# Substitutions in a minibinder against a TOPRIM domain protein

The target is a Topoisomerase 6 subunit A/Spo11 TOPRIM domain-containing protein from the TACK group.

Target sequence: MSLPVVILTDGDVYGEHIAMVIKSGSANAAHLRELTVPDAKWVGVWATDIEKYKLPTIPMTESDIKRCHDLKKDPRYQDGIWKKELEVFLKIKRKAELEAFSKYGLTNITDKYLPQKLELAKSL

Starting binder sequence: QLEPLPLPFPPPSDDPNVVPILVLLVGKDKNGDPAEFDVYAGGVRRRVKRSRIARVFALIRRRYRLLQ

In silico complex, binder last:
């Protein structure tokens, strides 16, 4: 049996989009199910993680905002975490790159963030 | 050409039942959808096209199982 997989991405709309594409395919090629990993769990970086973990952020670009609006049209982003995180990105208009964790040192990722996310993934 | 990763990934995990995978965007297709990725797992970086992502994840899972 395959082990559970958790996915980490950058905390921006492209990271959320990556996670969706891995789990269910792109909007234009979603029919190719054997090319996806539907049991992978996206655990971060979420827009809601920014406040919770006090992550350093930068402003979203016009391209980021446009992508958020485009993804809102996709049925897969109209429910659950996919809707929630997309709406929070648009509300705060900030994004956090994984490089931002370097300001807190690598140990924040290894000792706090990732272990908490791995534990959370057990209940997803 | 490989670009340096600014962060070491994935970090070690105390939970042997979960495979942590870091995925970074490398390229998009003509519609702007993610199409090429850097996939980091078990201290190894793989540059992977979308069409191969499921196969690469399966190999990563198998390797973790064998190490258990």
């Amino acid at each position: 049996m395959s082990l559970p997989v958790v996915i980490l991405t950058d905390g921006d709309v492209y990271g959320e989009h990556i996670a969706m594409v891995i789990k269910s395919g792109s909007a234009n090629a979603a029919h190719l199910r054997e090319l996806t990993v539907p049991d992978a769990k996206w655990v971060g970086v979420w827009a809601t993680d920014i406040e919770k973990y006090k992550l350093p952020t930068i402003p979203m670009t016009e391209s980021d905002i446009k992508r958020c609006h485009d993804l809102k049209k996709d049925p897969r982003y109209q429910d659950g975490i996919w809707k929630k995180e997309l709406e929070v990105f648009l509300k705060i208009k900030r994004k956090a790159e994984l490089e931002a964790f370097s300001k807190y040192g690598l140990t924040n990722i290894t000792d706090k963030y990732l272990p908490q996310k791995l534990e959370l993934a057990k209940s997803l | 050409q490989l670009e340096p990763l600014p962060l070491p990934f994935p970090p070690p995990s105390d939970d042997p039942n979960v495979v942590p995978i870091l995925v970074l965007l490398v390229g998009k297709d003509k519609n702007g959808d993610p199409a090429e990725f850097d996939v980091y797992a078990g201290g190894v970086r793989r540059r992977v096209k979308r069409s191969r992502i499921a196969r690469v994840f399966a190999l990563i899972r198998r390797r973790y199982r064998l190490l258990q």

Every structure and outcome described here is a computed prediction, not a measurement.

## 1. Lys28Ile + Arg65Phe

The starting binder is the first parent, the design to beat. Its Lys28, on the first strand, rests against target Tyr14, while Arg65, on its helix, grazes target Met1, Ser2 and Leu3. With isoleucine and phenylalanine in their places, the variant comes out behind in the prediction.

No reliable binding pose emerges. Both substitutions trade a positive charge for a hydrophobic group, and their effects cannot be separated.

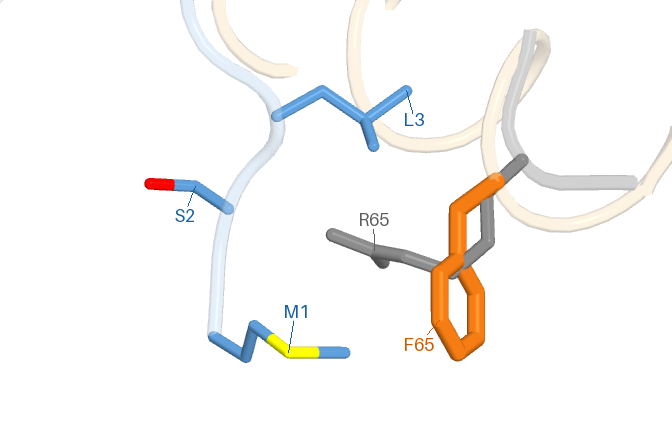
Arg65Phe beside target Met1, Ser2 and Leu3, with the old side chain in gray, the new one in orange and target residues in blue. Each close-up shows one of several predicted models, with close polar atoms joined by dashes; the text follows the consensus of the predictions, so the two can differ.

## 2. Lys28Glu + Asp33Gln

This variant reverses the charge of binder Lys28, next to target Tyr14, and neutralizes Asp33, a loop residue lying against target His17 and Ser26. The pair is predicted to be very harmful.

The binder cannot be placed with confidence. Altered electrostatics may be responsible, through either substitution or both.

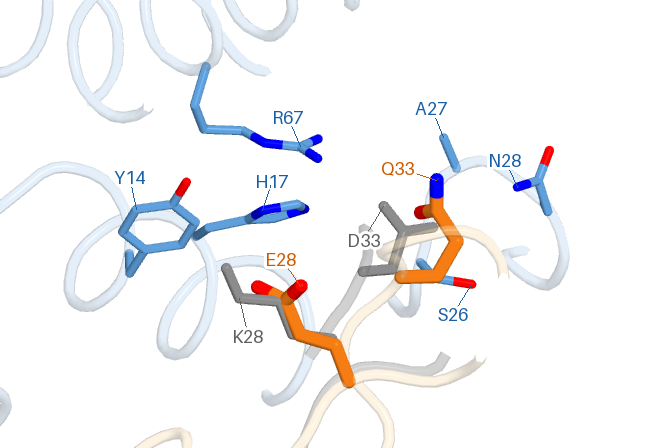
Lys28Glu + Asp33Gln, overlaid on the parent's pose near target Tyr14, His17 and Ser26.

## 3. Ile53Asn

Ile53, on the binder's helix, only brushes target Ile22, Leu35 and Val37. Asparagine here puts the variant far behind in the prediction.

Its contacts are uncertain, but those target neighbors are all hydrophobic. An amide among them would probably give up water without finding hydrogen-bond partners.

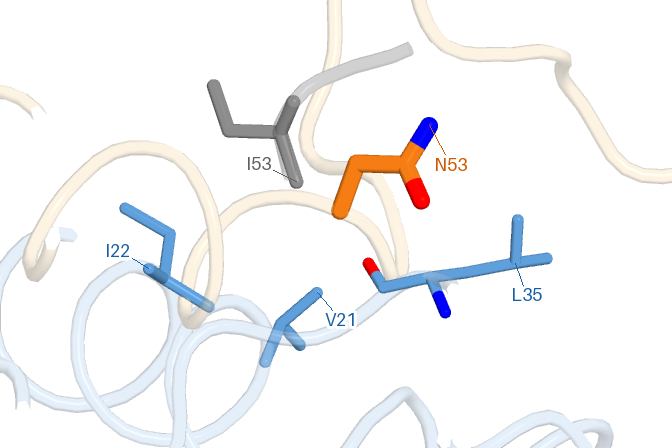
Ile53Asn, overlaid on the parent's pose near target Val21, Ile22 and Leu35.

## 4. Leu25Met

Leu25, on the binder's first strand, sits against target Tyr14 and Ile18. Changing it to methionine is predicted to be harmful.

The model offers no dependable pose. Since both side chains are hydrophobic, shape may be what matters: branched leucine could fit this surface better than the more flexible methionine.

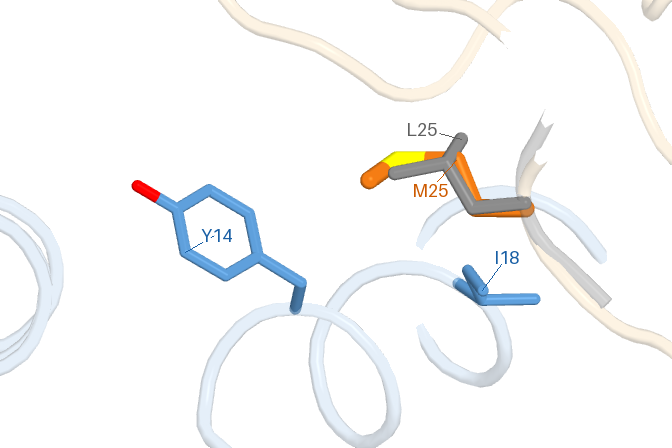
Leu25Met with target Tyr14 and Ile18.

## 5. Arg50Leu

Arg50, on the binder's helix, leans on target Val21. The leucine variant comes out behind the parent in the prediction.

Its placement is unresolved. Leucine seems a natural partner for valine, but arginine offers both a long hydrocarbon stem for packing and a charged tip suited to water, and this site may favor that combination.

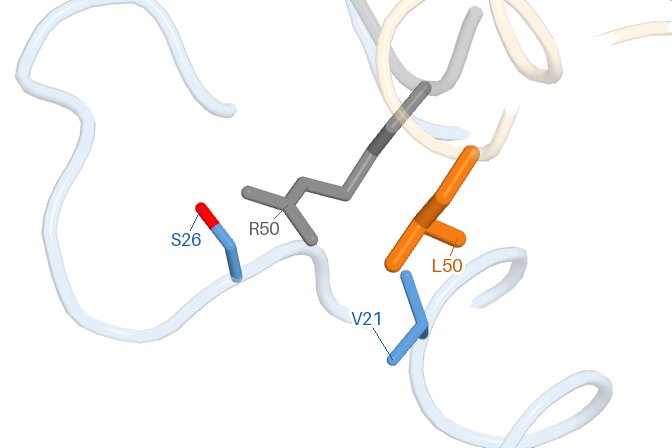
Arg50Leu with target Val21 and Ser26.

## 6. Val19Met

Val19, on the binder's first strand, contacts target Leu3 and Val5, and its backbone hydrogen-bonds to those of target Pro4 and Val6. Methionine in its place is predicted to be strongly harmful.

No trustworthy complex results. Valine branches at its beta carbon, which favors an extended backbone, so losing it may weaken the pairing between binder and target strands.

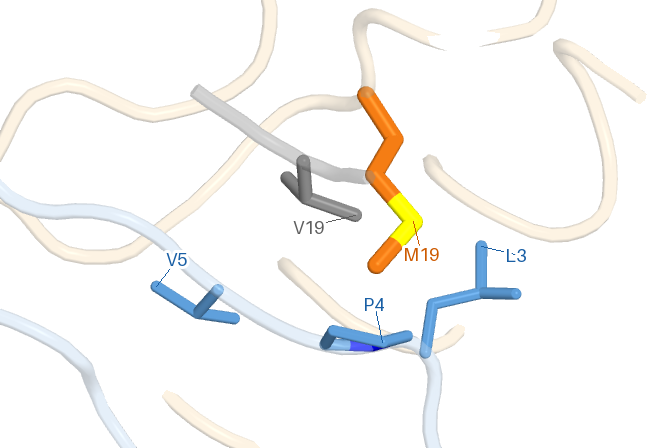
Val19Met, overlaid on the parent's pose near target Leu3, Pro4 and Val5.

## 7. Arg61His

From the binder's helix, Arg61 forms a salt bridge with target Asp39, hydrogen-bonds to the backbone of target Leu3 and touches target Ser2 and Val5. With histidine, the design falls far behind in the prediction.

The new geometry is uncertain. Histidine is shorter and mostly neutral, so it probably cannot reproduce arginine's network.

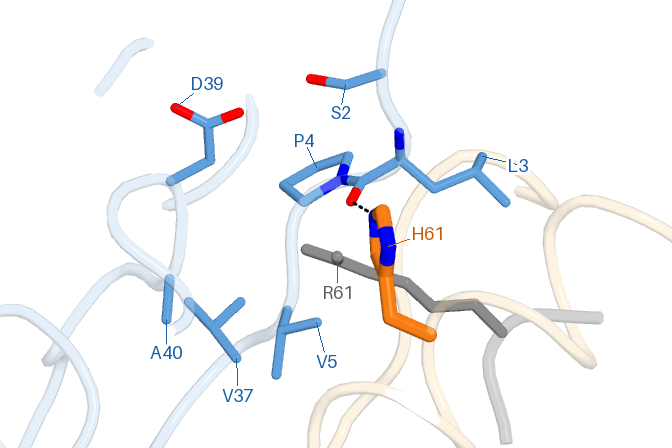
Arg61His with target Ser2, Leu3, Val5 and Asp39.

## 8. Lys28Val + Tyr64Leu

Valine replaces binder Lys28, beside target Tyr14, and leucine replaces helix residue Tyr64, which skims target Leu3. Together they are predicted to be very harmful.

There is no firm pose to inspect. Both side chains become shorter and might no longer reach their partners, though neither can be blamed alone.

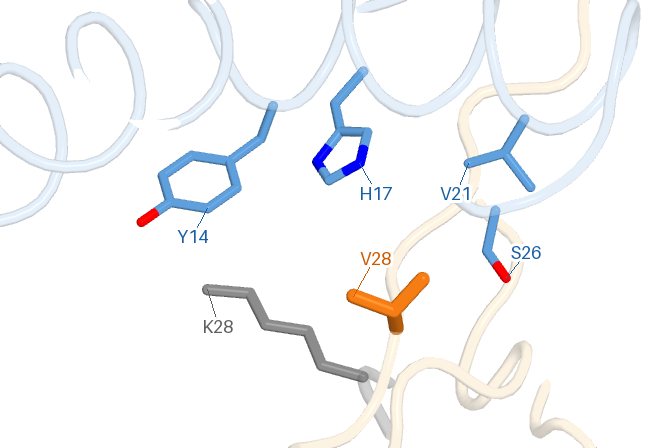
Lys28Val, overlaid on the parent's pose near target Tyr14, His17, Val21 and Ser26.

## 9. Val19Arg

Binder Val19, the strand residue against target Leu3 and Val5, now becomes arginine. The prediction leaves this variant far behind.

Its binding mode is unclear. Burying a charge could be costly, but neutral methionine also fares badly, so the likelier common cause is the loss of valine's compact, branched shape.

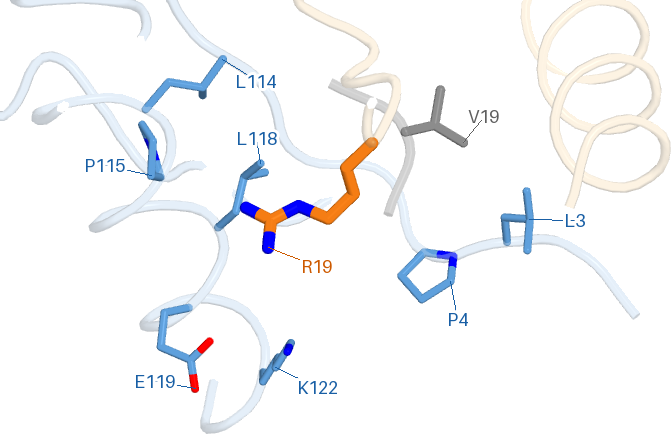
Val19Arg, overlaid on the parent's pose near target Leu3, Pro4, Leu118 and Glu119.

## 10. Asn31Tyr

Asn31 lies in a binder loop, in glancing contact with target Asn28 and Arg67. Tyrosine here is predicted to be highly harmful.

No convincing pose appears, and such light contacts do not explain the result. Asparagine often supports tight turns, so the cost may lie in the loop's own shape.

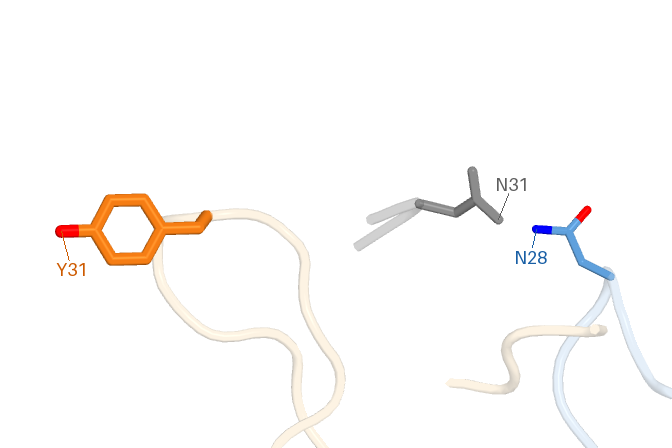
Asn31Tyr, overlaid on the parent's pose near target Asn28.

## 11. Leu22Phe

Leu22, on the binder's first strand, meets target Leu8. Enlarged to phenylalanine, it gives a variant that comes out behind in the prediction.

The ring cannot be located reliably. It keeps the hydrophobic character but may be too broad and rigid for the space beside the paired strands.

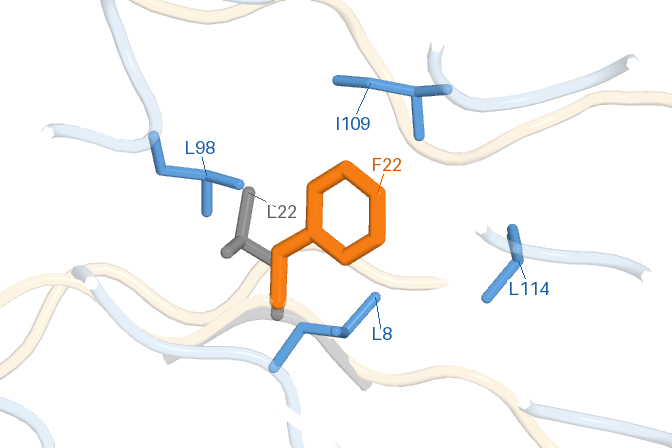
Leu22Phe with target Leu8, Leu98, Ile109 and Leu114.

## 12. Asn31Asp + Ile53Met

Both binder positions touch the target only lightly: Asn31 at target Asn28 and Arg67, and Ile53 at target Ile22, Leu35 and Val37. Introducing aspartate and methionine is predicted to be very harmful.

The complex is poorly defined. Each position has already proved sensitive alone, so the loop's new charge, the helix's reshaped side chain or both could be responsible.

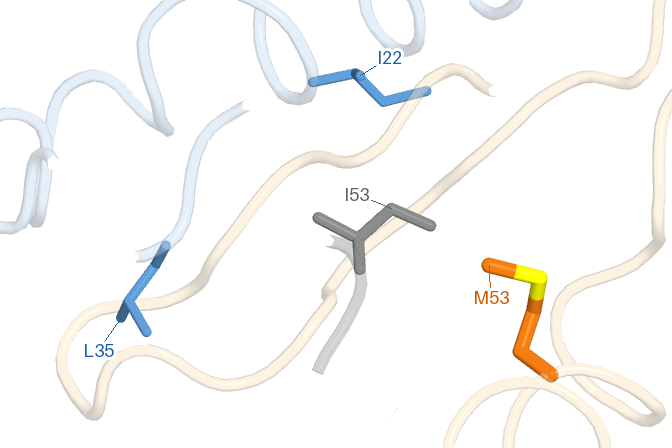
Ile53Met, overlaid on the parent's pose near target Ile22 and Leu35.

## 13. Arg50Gln

Glutamine takes the place of binder Arg50, against target Val21. This variant lands far behind in the prediction, and the starting design remains the parent.

New contacts cannot be assigned. Neither hydrophobic leucine nor polar glutamine stands in for arginine, which suggests that its reach, its charge or both matter.

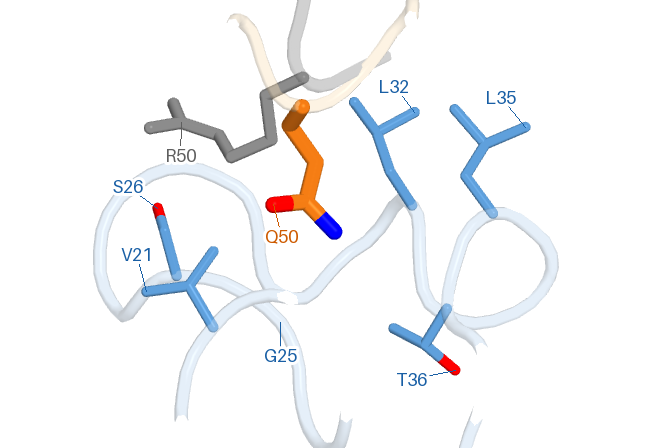
Arg50Gln with target Val21, Ser26, Leu32 and Leu35.

## 14. Asp14Pro

Asp14 sits in the loop preceding the binder's first strand and has no lasting contact with the target. With proline there, the variant comes out far ahead in the prediction and becomes the parent.

Pro14 nestles against target Pro115 and Leu118. Farther away, binder Leu2 gains contact with target Ala100, and binder Leu5 with target Leu98 and Glu99. Proline's nonpolar ring probably suits this hydrophobic helix face better than a carboxylate does. By restricting the backbone, it may also help the whole N-terminal segment settle along the target.

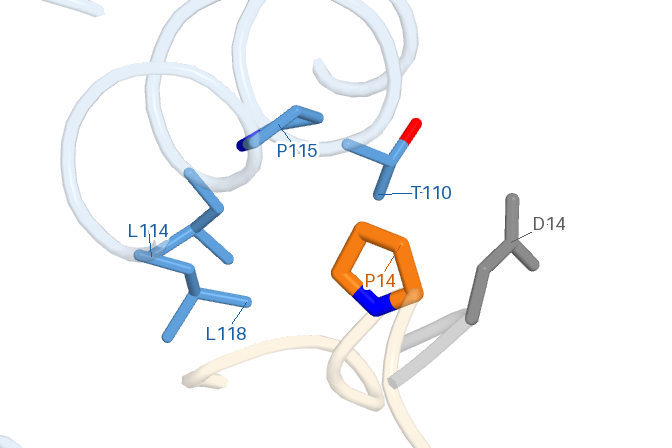
Asp14Pro with target Thr110, Leu114, Pro115 and Leu118.

## 15. Lys28Met

In the parent carrying Pro14, Lys28 lies against target Tyr14. Substituting methionine is predicted to be helpful, and the change is carried forward.

Met28 keeps the same partner. It resembles lysine's long, unbranched stem without the charge, and its polarizable sulfur may suit the aromatic ring. Isoleucine, glutamate and valine were each tried with a second substitution and in the earlier parent, so they give no clean comparison.

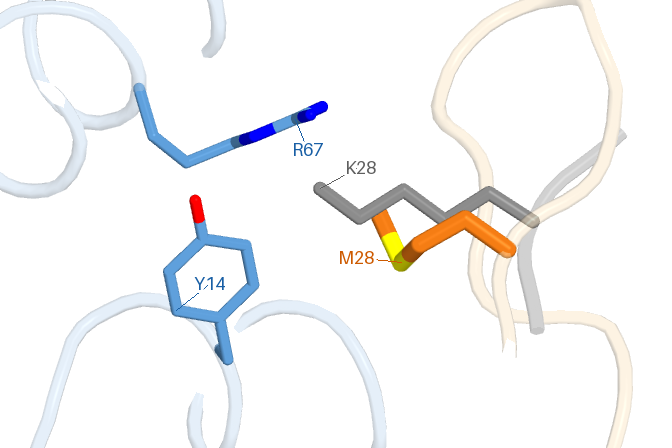
Lys28Met with target Tyr14 and Arg67.

## 16. Pro11Asp + Arg50Met

Binder loop residue Pro11 touches target Leu114, and in this parent Arg50 reaches target Val21 and Ser26. Changing them to aspartate and methionine puts the variant behind in the prediction, so neither is kept.

Asp11 finds no stable partner, and Met50 retains only target Val21. Binder Asp33 also loses target Ser26, although binder Pro8 gains target Thr110, and Pro10 and Pro14 gain target Leu114. A carboxylate probably suits that leucine poorly, and earlier replacements of Arg50 were unfavorable, so either substitution could contribute.

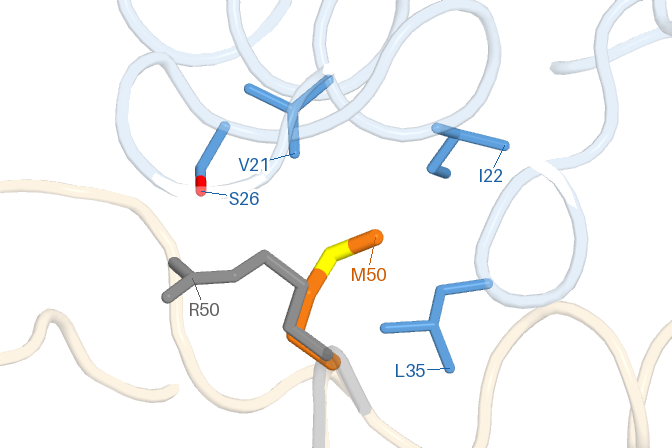
Arg50Met with target Val21, Ile22, Ser26 and Leu35.

## 17. Pro20Ile + Leu24Lys

On the binder's first strand, Pro20 makes faint contact with target Val6 and Leu118, and Leu24 with target Asp10 and Ile18. The variant with isoleucine and lysine comes out ahead in the prediction, and both are kept.

Ile20 fits against target Val6 and Leu114, while Lys24 forms salt bridges with target Asp10 and Glu99. Binder Pro14 gains target Leu114, binder Asp15 loses its salt bridge to target Lys122, and binder Arg61 leaves target Ser2. Isoleucine probably suits a strand better than proline, and lysine complements an acidic patch, but their separate contributions are unknown.

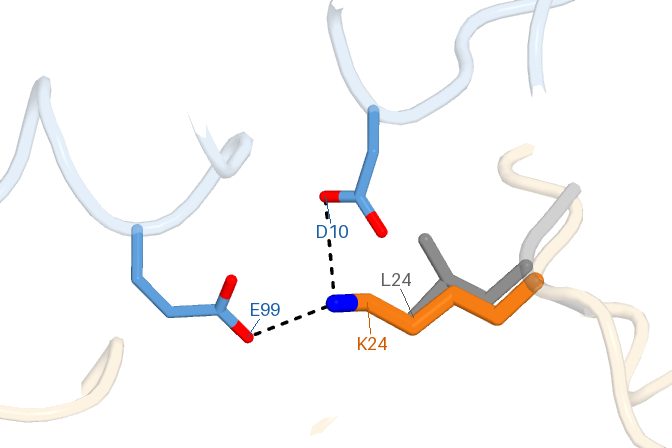
Leu24Lys with target Asp10 and Glu99.

## The resulting design and what the target favors

The best design is variant 17, carrying Asp14Pro + Pro20Ile + Leu24Lys + Lys28Met. It comes out far ahead of the start in the prediction, with a confidently modelled interface.

Final binder sequence: QLEPLPLPFPPPSPDPNVVIILVKLVGMDKNGDPAEFDVYAGGVRRRVKRSRIARVFALIRRRYRLLQ

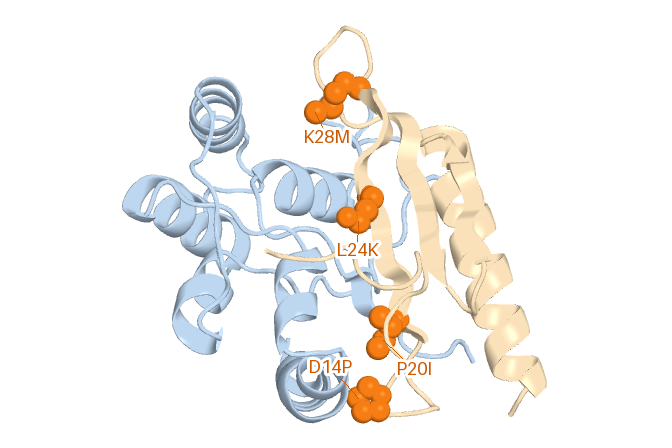
The whole final complex, with the target in pale blue, the binder in pale orange and side chains that differ from the start as orange spheres.

The predictions favor a binder strand whose Val19, Ile21 and Val23 pair with the target backbone at Pro4, Val6 and Leu8. Along that strand they prefer compact valine at 19, leucines at 22 and 25, and methionine at 28 against target Tyr14. Isoleucine at 20 and lysine at 24 are favored as a pair, matching hydrophobic and acidic patches respectively.

In the preceding binder loop, the preferred design lays prolines at 11 and 14 against the target's hydrophobic surface around Leu114. On the binder's helix, it keeps Ile53 and Phe57 against target Ile22, with arginines at 50 and 61, the latter reaching target Asp39.

The predictions argue against long side chains at binder position 19, aromatic rings at 22 or 31, methionine at 25, a polar amide at 53, and shorter, uncharged replacements for either arginine. They also suggest caution with lightly touching residues such as binder Asn31 and Ile53, where a single substitution can carry a large predicted cost.